Scientist: Let's start with how the starting design sits. The target is a DUF6894 domain-containing protein from Pseudomonadota, and the binder is a 77-residue minibinder.

Target sequence: MPMLYFFNIIEGSVEIPDPEGTDLPSWEAAQEEAAAVVRELSREFPGRFGSRSVLEVVTGCGRRVMALPIRGHWYSLT
Starting binder sequence: SLKERIERLLEAIYTDPEEAARLKAEVVREATVAEVQAVFEELKEEFRAVESEEGMRDLINLMLLARKIIRDIRAAQ

The predicted pose of the binder on its target:
């Protein structure tokens, strides 16, 4: 089912909302997009995101449907 | 220029959704993926120097916008 998905970034007390959202045909497409966004953020902003930073995906009705850690797990964290 | 349209688009997505939609449609209609990527790389360099919450927000929104525009260009081809 096509829905509008918002890809919001949460970094501690800072929230960076997705102002437009993206129409995607399914939850699976939203998951693929979220994973791709996280990979791109990690690559473009190395060292800028803490280990608790997440990409939160919210639907147009406001339901939170997934959250992905932005920072890749590196052995240096634990 | 394409860069100027994308800069206006970044400002408009918060304040004027109708203008943002028009600007995005113009970019999708008129630009190639390569041209959009080049502009986004240039703007990322400019925004990366900013060490504020606003600068970080702009960089992140720029990346999301790039993904949306490129998706739309490819869908139109």
């Amino acid at each position: 089912m096509p829905m509008l998905y918002f890809f919001n970034i949460i970094e501690g007390s800072v929230e960076i909302p997705d102002p437009e959202g993206t129409d995607l045909p399914s939850w699976e497409a939203a998951q693929e997009e979220a994973a791709a966004v996280v990979r791109e953020l990690s690559r473009e902003f190395p060292g800028r995101f803490g280990s608790r930073s997440v990409l939160e995906v919210v639907t147009g009705c406001g339901r939170r449907v997934m959250a992905l850690p932005i920072r890749g797990h590196w052995y240096s964290l634990t | 220029s394409l860069k100027e349209r994308i800069e206006r688009l970044l400002e408009a997505i918060y304040t004027d959704p109708e203008e943002a939609a028009r600007l995005k449609a113009e970019v999708v209609r008129e630009a190639t993926v390569a041209e959009v990527q080049a502009v986004f790389e240039e703007l990322k360099e400019e925004f990366r120097a900013v060490e504020s919450e606003e600068g970080m927000r702009d960089l992140i929104n720029l990346m999301l916008l790039a993904r949306k525009i490129i998706r739309d260009i490819r869908a139109a081809q």

Colleague: The structures here, like the verdicts on binding, are computed predictions; none of it has been measured. In the model, the binder's fourth helix does most of the work. Its Ile60 packs against the target's Ile9, Leu41 and Phe49, and Met63 reaches the target's Leu41 and Phe45. Around that greasy strip lie charges: binder Arg67, Lys68 and Arg71 pair with acidic target residues, among them Asp18, Glu20 and Glu33. Helix 3 adds Lys44 and Arg48, both facing the target's Glu44. Helix 1 rests Ile13 and Tyr14 on the target's Pro19, and Lys24 in helix 2 pairs with Glu20.

Scientist: Take Arg71, near the end of helix 4. Will R71M let the binder engage the target more strongly?

Colleague: No, about as strongly, by prediction. Arg71 packs on the target's Leu24 and forms a salt bridge with its Glu33. Met71 gives up that charge pairing and packs on Thr22 and Glu33 instead. The new packing may roughly repay the lost salt bridge. The parent sequence stays as it was.

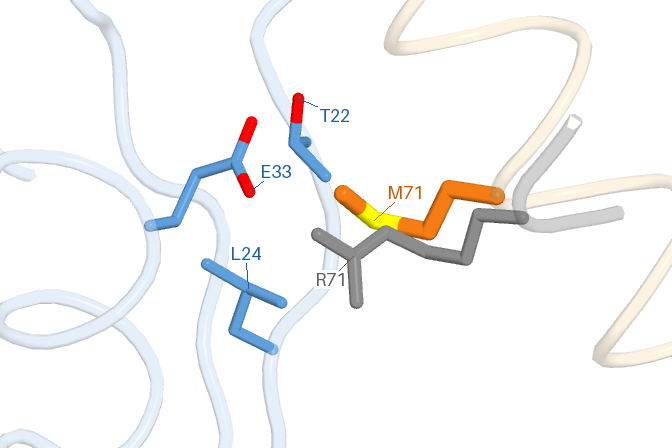
Close-up of R71M, with the old side chain in gray, the new one in orange and the target's Thr22, Leu24 and Glu33 in blue. Dashes in these pictures mark polar contacts in a single prediction; some don't hold up in repeat predictions, and the text doesn't count them.

Scientist: Were the binder to carry L64F, in the middle of helix 4, how would it fare against the parent sequence?

Colleague: Likely on par with it, the predictions say. Leu64 packs on the target's Asp18 and Val37. Phe64 keeps Val37, leaves Asp18 and reaches Phe7 and Ile9. Both side chains are hydrophobic, which probably explains why this patch accepts either. The mutation isn't carried forward.

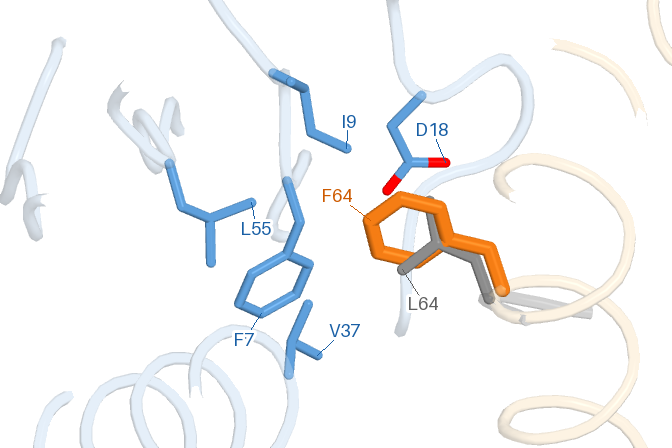
Close-up of L64F, with the target's Phe7, Ile9, Asp18, Val37 and Leu55.

Scientist: How does the Y14F + K44N + M56L variant stack up against the parent sequence on binding? That touches helices 1, 3 and 4 at once.

Colleague: Roughly level, as modelled. Phe14 still packs on the target's Pro19, as Tyr14 does. Asn44 loses both the packing and the salt bridge that Lys44 has with the target's Glu44. Leu56 swaps Met56's packing on Phe49 for Phe45 and Arg48 of the target. Perhaps the lost charge pair is offset elsewhere, but three mutations moved together, so no single one can be judged. The parent sequence is unchanged.

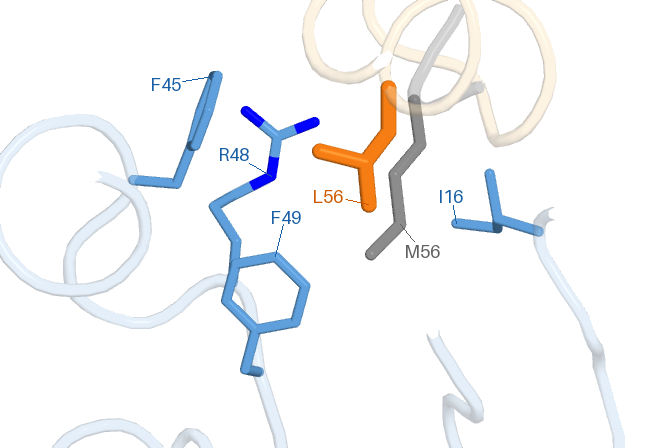
Close-up of M56L, with the target's Ile16, Phe45, Arg48 and Phe49.

Scientist: Evaluate how K68R affects the binder compared with the parent sequence. It keeps the positive charge on helix 4.

Colleague: It probably outperforms the parent sequence. Lys68 already has salt bridges with the target's Asp18 and Glu20 and a hydrogen bond to the backbone of Gly21. Arg68 keeps all of these, adds a hydrogen bond to Thr22, and packs on Glu20, Gly21 and Thr22. The likely reason is that arginine's larger, flat charged group can serve several partners in this acidic loop at once. The parent sequence now carries K68R.

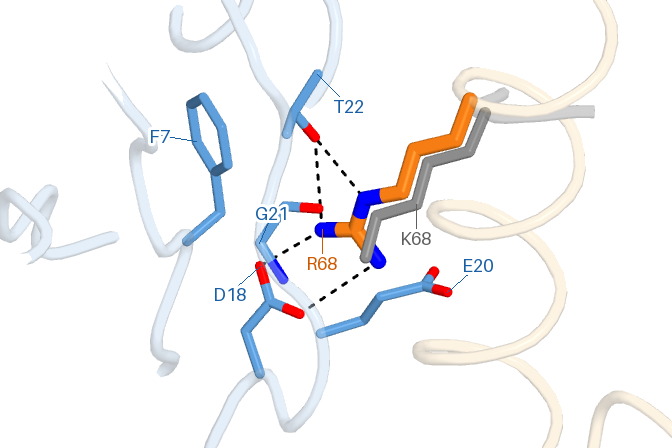
Close-up of K68R, with the target's Phe7, Asp18, Glu20, Gly21 and Thr22.

Scientist: With Arg68 in place, will I60L + R71E let the binder engage the target more strongly?

Colleague: No, less strongly, according to the predictions. Ile60 packs on the target's Ile9, Leu41 and Phe45; Leu60 keeps Ile9, picks up Ile16 and loses the other two. Meanwhile Glu71 replaces a salt bridge to the target's Glu33 with a like charge close to it. That repulsion may well hurt, but the pair can't be separated, so the blame stays shared. Neither mutation is kept.

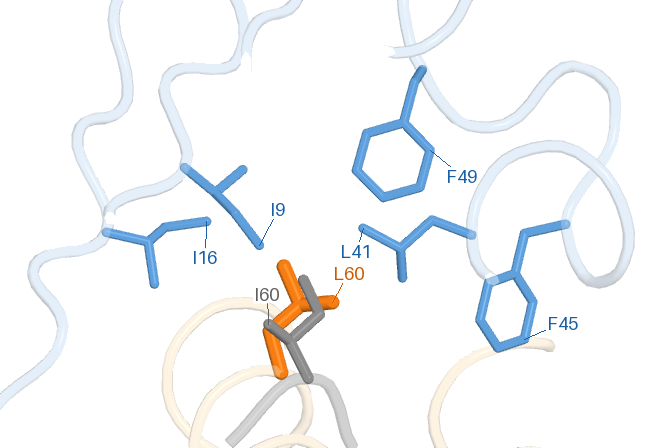
Close-up of I60L, with the target's Ile9, Ile16, Leu41, Phe45 and Phe49.

Scientist: Were the binder to carry R68Q, how would it fare against the parent sequence? Glutamine is polar but uncharged.

Colleague: Likely worse, by prediction. Gln68 holds on to the hydrogen bond with the backbone of the target's Gly21. It loses the salt bridges to Asp18 and Glu20, the hydrogen bond to Thr22 and the packing around them. A neutral side chain can't pair with those two acids, which is probably the main cost. Arg68 stays.

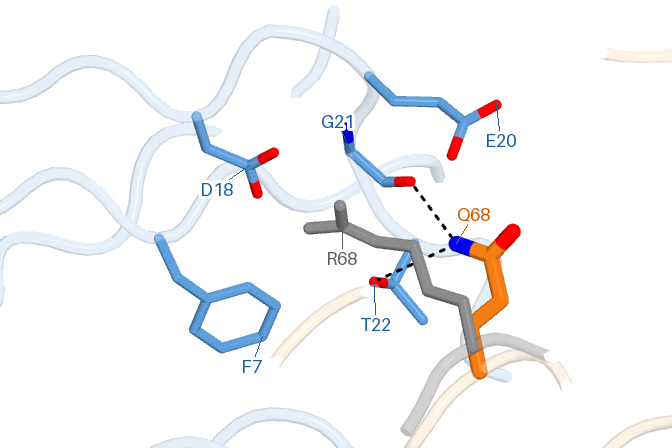
Close-up of R68Q, with the target's Phe7, Asp18, Glu20, Gly21 and Thr22.

Scientist: How does R48H + L65G + R71E stack up against the parent sequence? One mutation is in helix 3 and two are in helix 4.

Colleague: Far behind it, in the predictions. His48 hydrogen-bonds to the target's Glu44, backbone included, and packs on Phe45, but Arg48's salt bridge to Glu44 is gone. Leu65 only grazes the target's Glu20, and Gly65 touches nothing steadily. Glu71 again puts a negative charge near the target's Glu33. Two salt bridges to acidic residues disappear together, a plausible reason for the large drop, though the shares are unknown. The parent sequence stands.

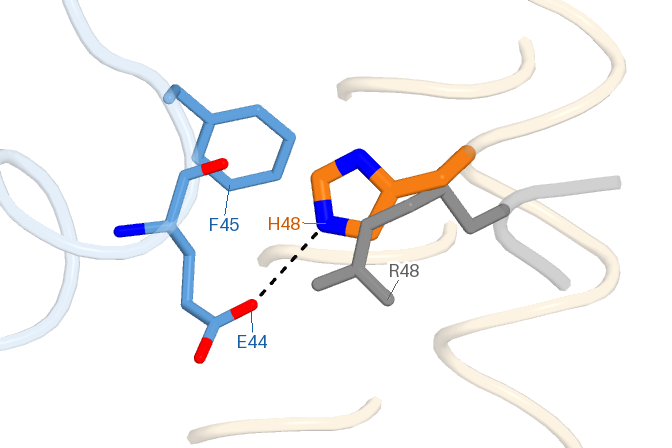
Close-up of R48H, with the target's Glu44 and Phe45.

Scientist: Evaluate N61V against the parent sequence. Asn61 sits on helix 4 near the target's Pro17 to Pro19 loop.

Colleague: It probably matches the parent sequence. Asn61 makes only glancing contact with that loop and with the target's Ile16, and Val61 does no more, grazing Ile16 and Pro19. Nearby, Tyr14 gains contacts with the target's Pro17, while Arg68 loses its hydrogen bond to Thr22. With so little contact on either side of the swap, a small effect is unsurprising. Asn61 remains.

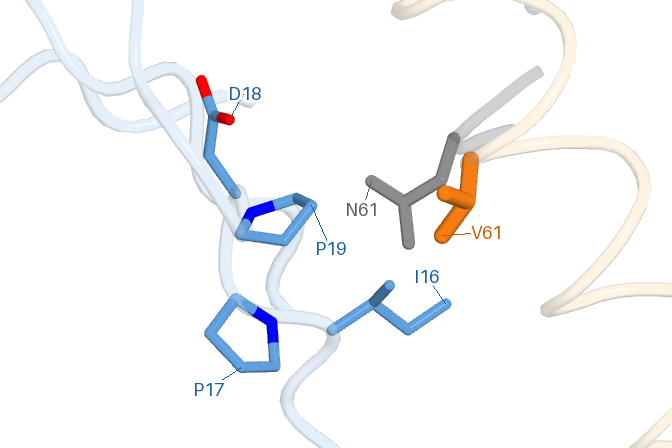
Close-up of N61V, with the target's Ile16, Pro17, Asp18 and Pro19.

Scientist: Will K44A + I60L + R68K let the binder engage the target more strongly? The last of those restores the original lysine.

Colleague: No, less strongly, as modelled. Ala44 loses the salt bridge to the target's Glu44. Leu60 packs only on Ile9, without Ile60's hold on Leu41 and Phe45. Lys68 keeps its salt bridge to Glu20 but not the one to Asp18, nor the hydrogen bond to Thr22. The return to lysine fits the earlier K68R result in reverse, but the other two mutations could contribute as well. None is carried forward.

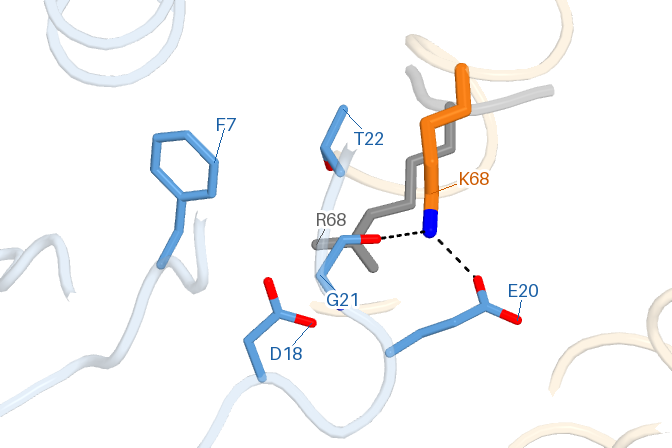
Close-up of R68K, with the target's Phe7, Asp18, Glu20, Gly21 and Thr22.

Scientist: Were the binder to carry M63H, how would it fare against the parent sequence? Met63 faces the target's helix.

Colleague: Likely worse, the predictions say, and the contacts don't show why. His63 packs on the target's Glu40 and Leu41 just as Met63 does, and even adds a hydrogen bond to Glu40. One possibility is that histidine, being more polar, is less at home beside Leu41 than methionine. Met63 is retained.

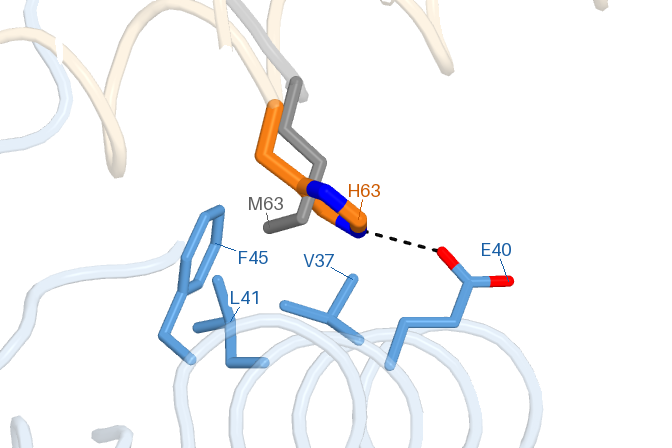
Close-up of M63H, with the target's Val37, Glu40, Leu41 and Phe45.

Scientist: Back to position 61. How does the N61F variant stack up against the parent sequence?

Colleague: Behind it, by prediction. Phe61 does gain packing on the target's Pro19 and Glu20, where Asn61 has only light contact. But Leu64 loses Asp18, and Arg68 loses its packing on Glu20 and its hydrogen bond to Thr22. The large ring may crowd its neighbors, whereas the smaller valine was tolerated. Asn61 stays in the parent sequence.

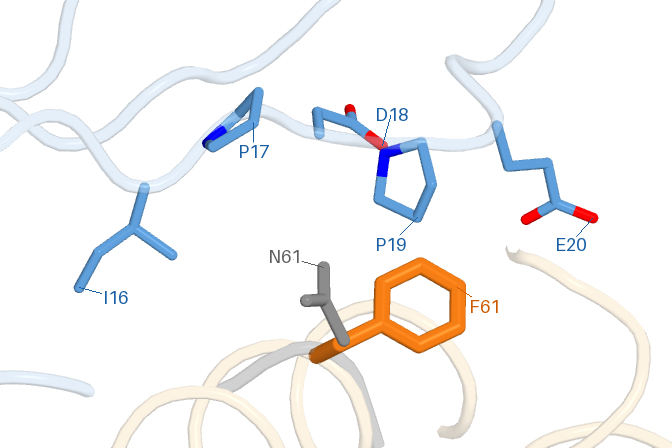
Close-up of N61F, with the target's Ile16, Pro17, Asp18, Pro19 and Glu20.

Scientist: Evaluate I60Y + N61A, two neighboring mutations on helix 4, against the parent sequence.

Colleague: It probably outperforms the parent sequence, and by a wide margin. Tyr60 keeps the packing on the target's Ile9 and Leu41, gives up Phe45, and adds Phe7, Ile16 and Pro17. It also hydrogen-bonds to the backbone of Phe7. Ala61 packs on Pro19. A side chain that is both aromatic and able to hydrogen-bond seems to suit this site, though the gain belongs to the pair as tested. There is a price: Arg68 loses its salt bridge to Glu20. The parent sequence now carries K68R, I60Y and N61A.

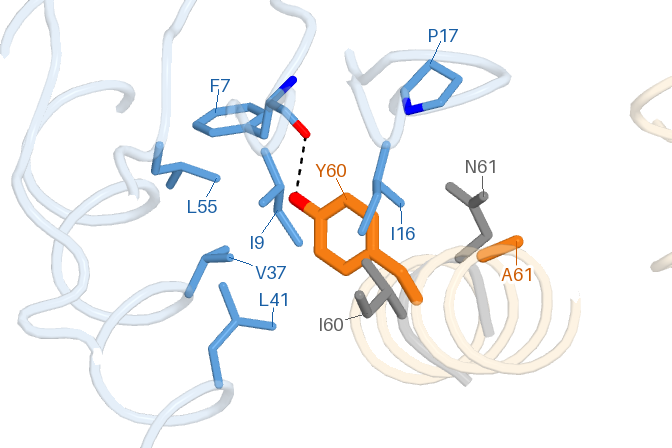
Close-up of I60Y and N61A, with the target's Phe7, Ile9, Ile16, Pro17, Val37, Leu41 and Leu55.

Scientist: Will A49E, in helix 3, let this new parent sequence engage the target more strongly?

Colleague: No, about as strongly, in the predictions. Neither Ala49 nor Glu49 has a steady contact with the target. The one listed change is at Arg57, which loses its packing on the target's Pro17. A side chain that doesn't reach the target probably has little direct say in binding. The mutation isn't adopted here.

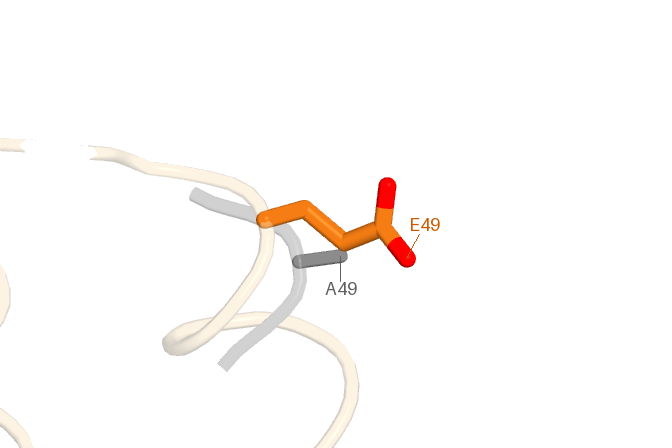
Close-up of A49E, with no target residue close enough to be drawn.

Scientist: Were the binder to carry I13L + E45K, how would it fare against the parent sequence?

Colleague: Likely on par with it, as modelled. Leu13 packs on the target's Pro19 and Glu20, exactly as Ile13 does, and position 45 has no steady contact before or after. Leucine and isoleucine are equal in size and similarly greasy, so an even result is plausible. The parent sequence doesn't change.

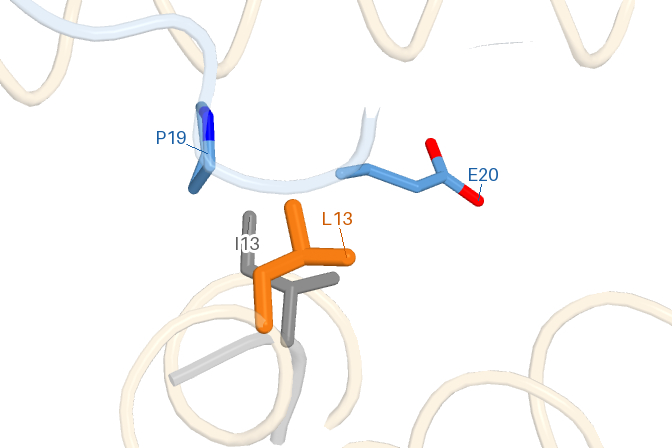
Close-up of I13L, with the target's Pro19 and Glu20.

Scientist: And E45K alone: how does that variant stack up against the parent sequence?

Colleague: Roughly level, by prediction. The charge flips from negative to positive, but neither side chain meets the target steadily. Leu64 regains packing on the target's Val37, with no clear benefit. Distance from the interface is the likely reason. Glu45 stays.

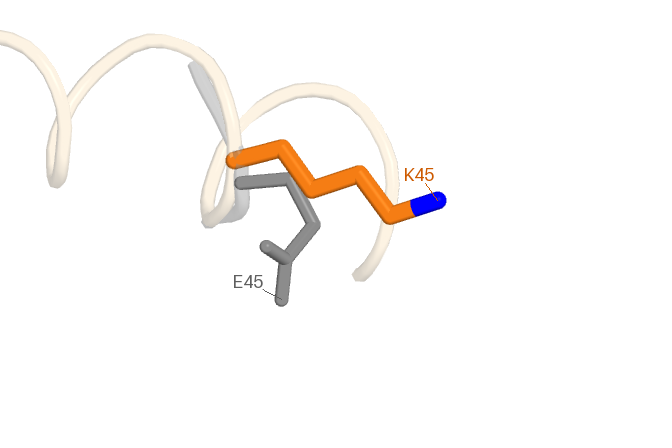
Close-up of E45K, with no target residue close enough to be drawn.

Scientist: Evaluate Y60D against the parent sequence. It changes only the tyrosine and leaves Ala61 alone.

Colleague: It probably underperforms the parent sequence, and by a large margin. Asp60 still packs on the target's Ile9 and Ile16, but it loses Phe7, Pro17 and Leu41, along with the hydrogen bond to Phe7's backbone. Salt bridges from Arg68 to Glu20 and from Arg71 to Glu33 appear, yet they don't rescue it. A small, charged side chain is probably a poor fit for such a hydrophobic site. Tyr60 remains.

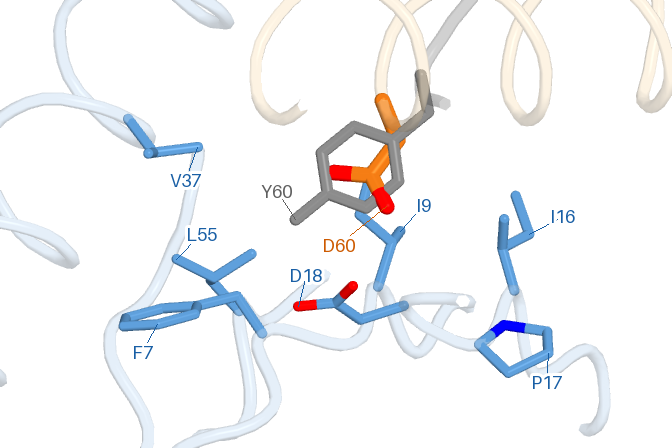
Close-up of Y60D, with the target's Phe7, Ile9, Ile16, Pro17, Asp18, Val37 and Leu55.

Scientist: Will L59V, next door on helix 4, let the binder engage the target more strongly?

Colleague: No, about as strongly, the predictions suggest. Leu59 packs on the target's Phe45, and so does Val59. Arg57 loses Pro17 while Leu64 gains Val37. Valine is slightly smaller but still hydrophobic, which is probably enough here. Leu59 is kept.

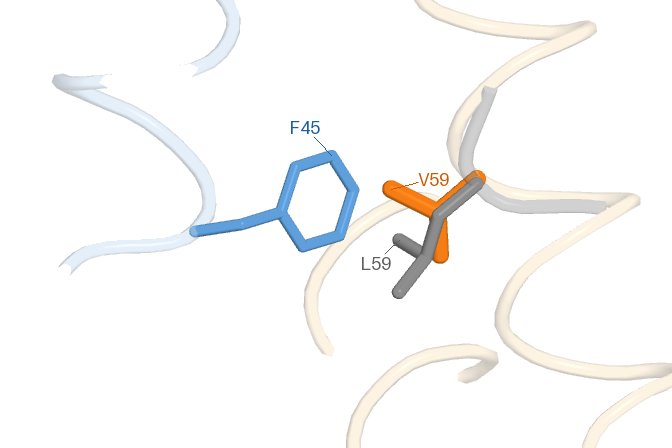
Close-up of L59V, with the target's Phe45.

Scientist: Were the binder to carry I13L + Y14R + A49E, how would it fare against the parent sequence?

Colleague: Likely better, by prediction. Leu13 packs on the target's Glu20 but no longer on Pro19. Arg14 loses Tyr14's packing on Pro19 and finds no steady partner, and Glu49 touches nothing. In helix 3, Phe40 now packs on the target's Glu40, and Lys44 gains a salt bridge to Glu40 and packing on Phe45. A49E alone was level, and so was I13L alongside E45K, so Y14R is the untested ingredient, but it was never isolated. The direct contacts don't explain the gain; an added positive charge near an acidic loop is only a possible reason. All three mutations join the parent sequence.

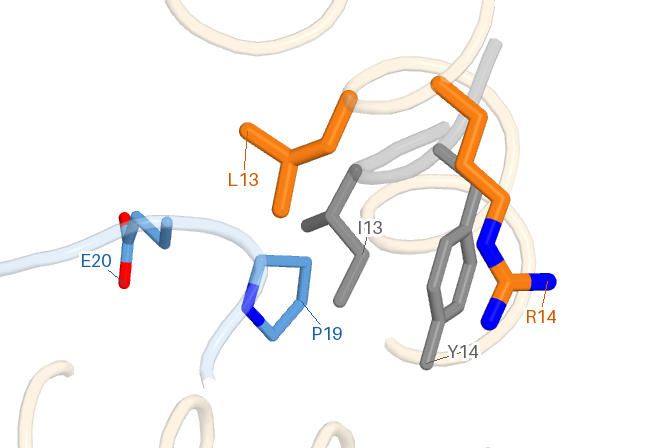
Close-up of I13L and Y14R, with the target's Pro19 and Glu20.

Scientist: How does E7K, on helix 1, stack up against that parent sequence?

Colleague: Roughly level, as modelled. Neither Glu7 nor Lys7 makes steady contact with the target, and no other contact shifts. The position is probably too remote for its charge to matter much. Glu7 stays.

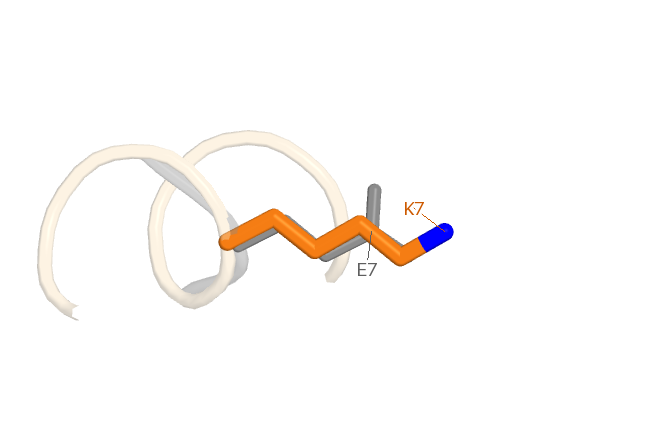
Close-up of E7K, with no target residue close enough to be drawn.

Scientist: So which sequence comes out on top overall?

Colleague: The one carrying K68R, I60Y, N61A, I13L, Y14R and A49E. It is predicted to bind far better than the starting design, and its modelled interface is confident, though whether it really binds is unknown.

Final binder sequence: SLKERIERLLEALRTDPEEAARLKAEVVREATVAEVQAVFEELKEEFREVESEEGMRDLYALMLLARRIIRDIRAAQ

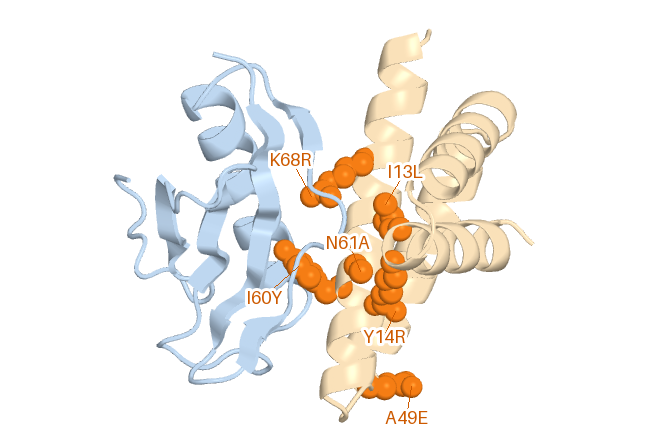
The whole final complex, with the target in pale blue, the binder in pale orange and the side chains that differ from the start as orange spheres.

Scientist: What, then, does this target want from a binder?

Colleague: The predictions favor a helix laid over the target's hydrophobic strip, with positive charges reaching the acids around it. Position 60 is central. Tyrosine there meets the target's Phe7, Ile9, Ile16 and Pro17; aspartate is strongly disfavored, and leucine appeared only in losing combinations. Beside it, position 61 is best kept small: alanine came in with the tyrosine, valine was neutral and phenylalanine did worse.

Position 68 wants arginine for the target's Asp18, Glu20, Gly21 and Thr22. Lysine is weaker there, and glutamine also falls short of arginine. Position 63 favors methionine over histidine. Positions 59 and 64 look more forgiving, as long as they stay hydrophobic.

Near the target's Glu33, avoid a negative charge at position 71: both variants with glutamate there lost, though always in company, while methionine was tolerated in the starting design. Arginine at 48 and lysine at 44 suit the target's Glu44, but the evidence is softer, since their replacements were only tested in groups. Arginine at 14 is promising yet unproven on its own. Changes at 7, 45 and 49, away from the target, are predicted to matter little by themselves, so effort is better spent on the face of helix 4.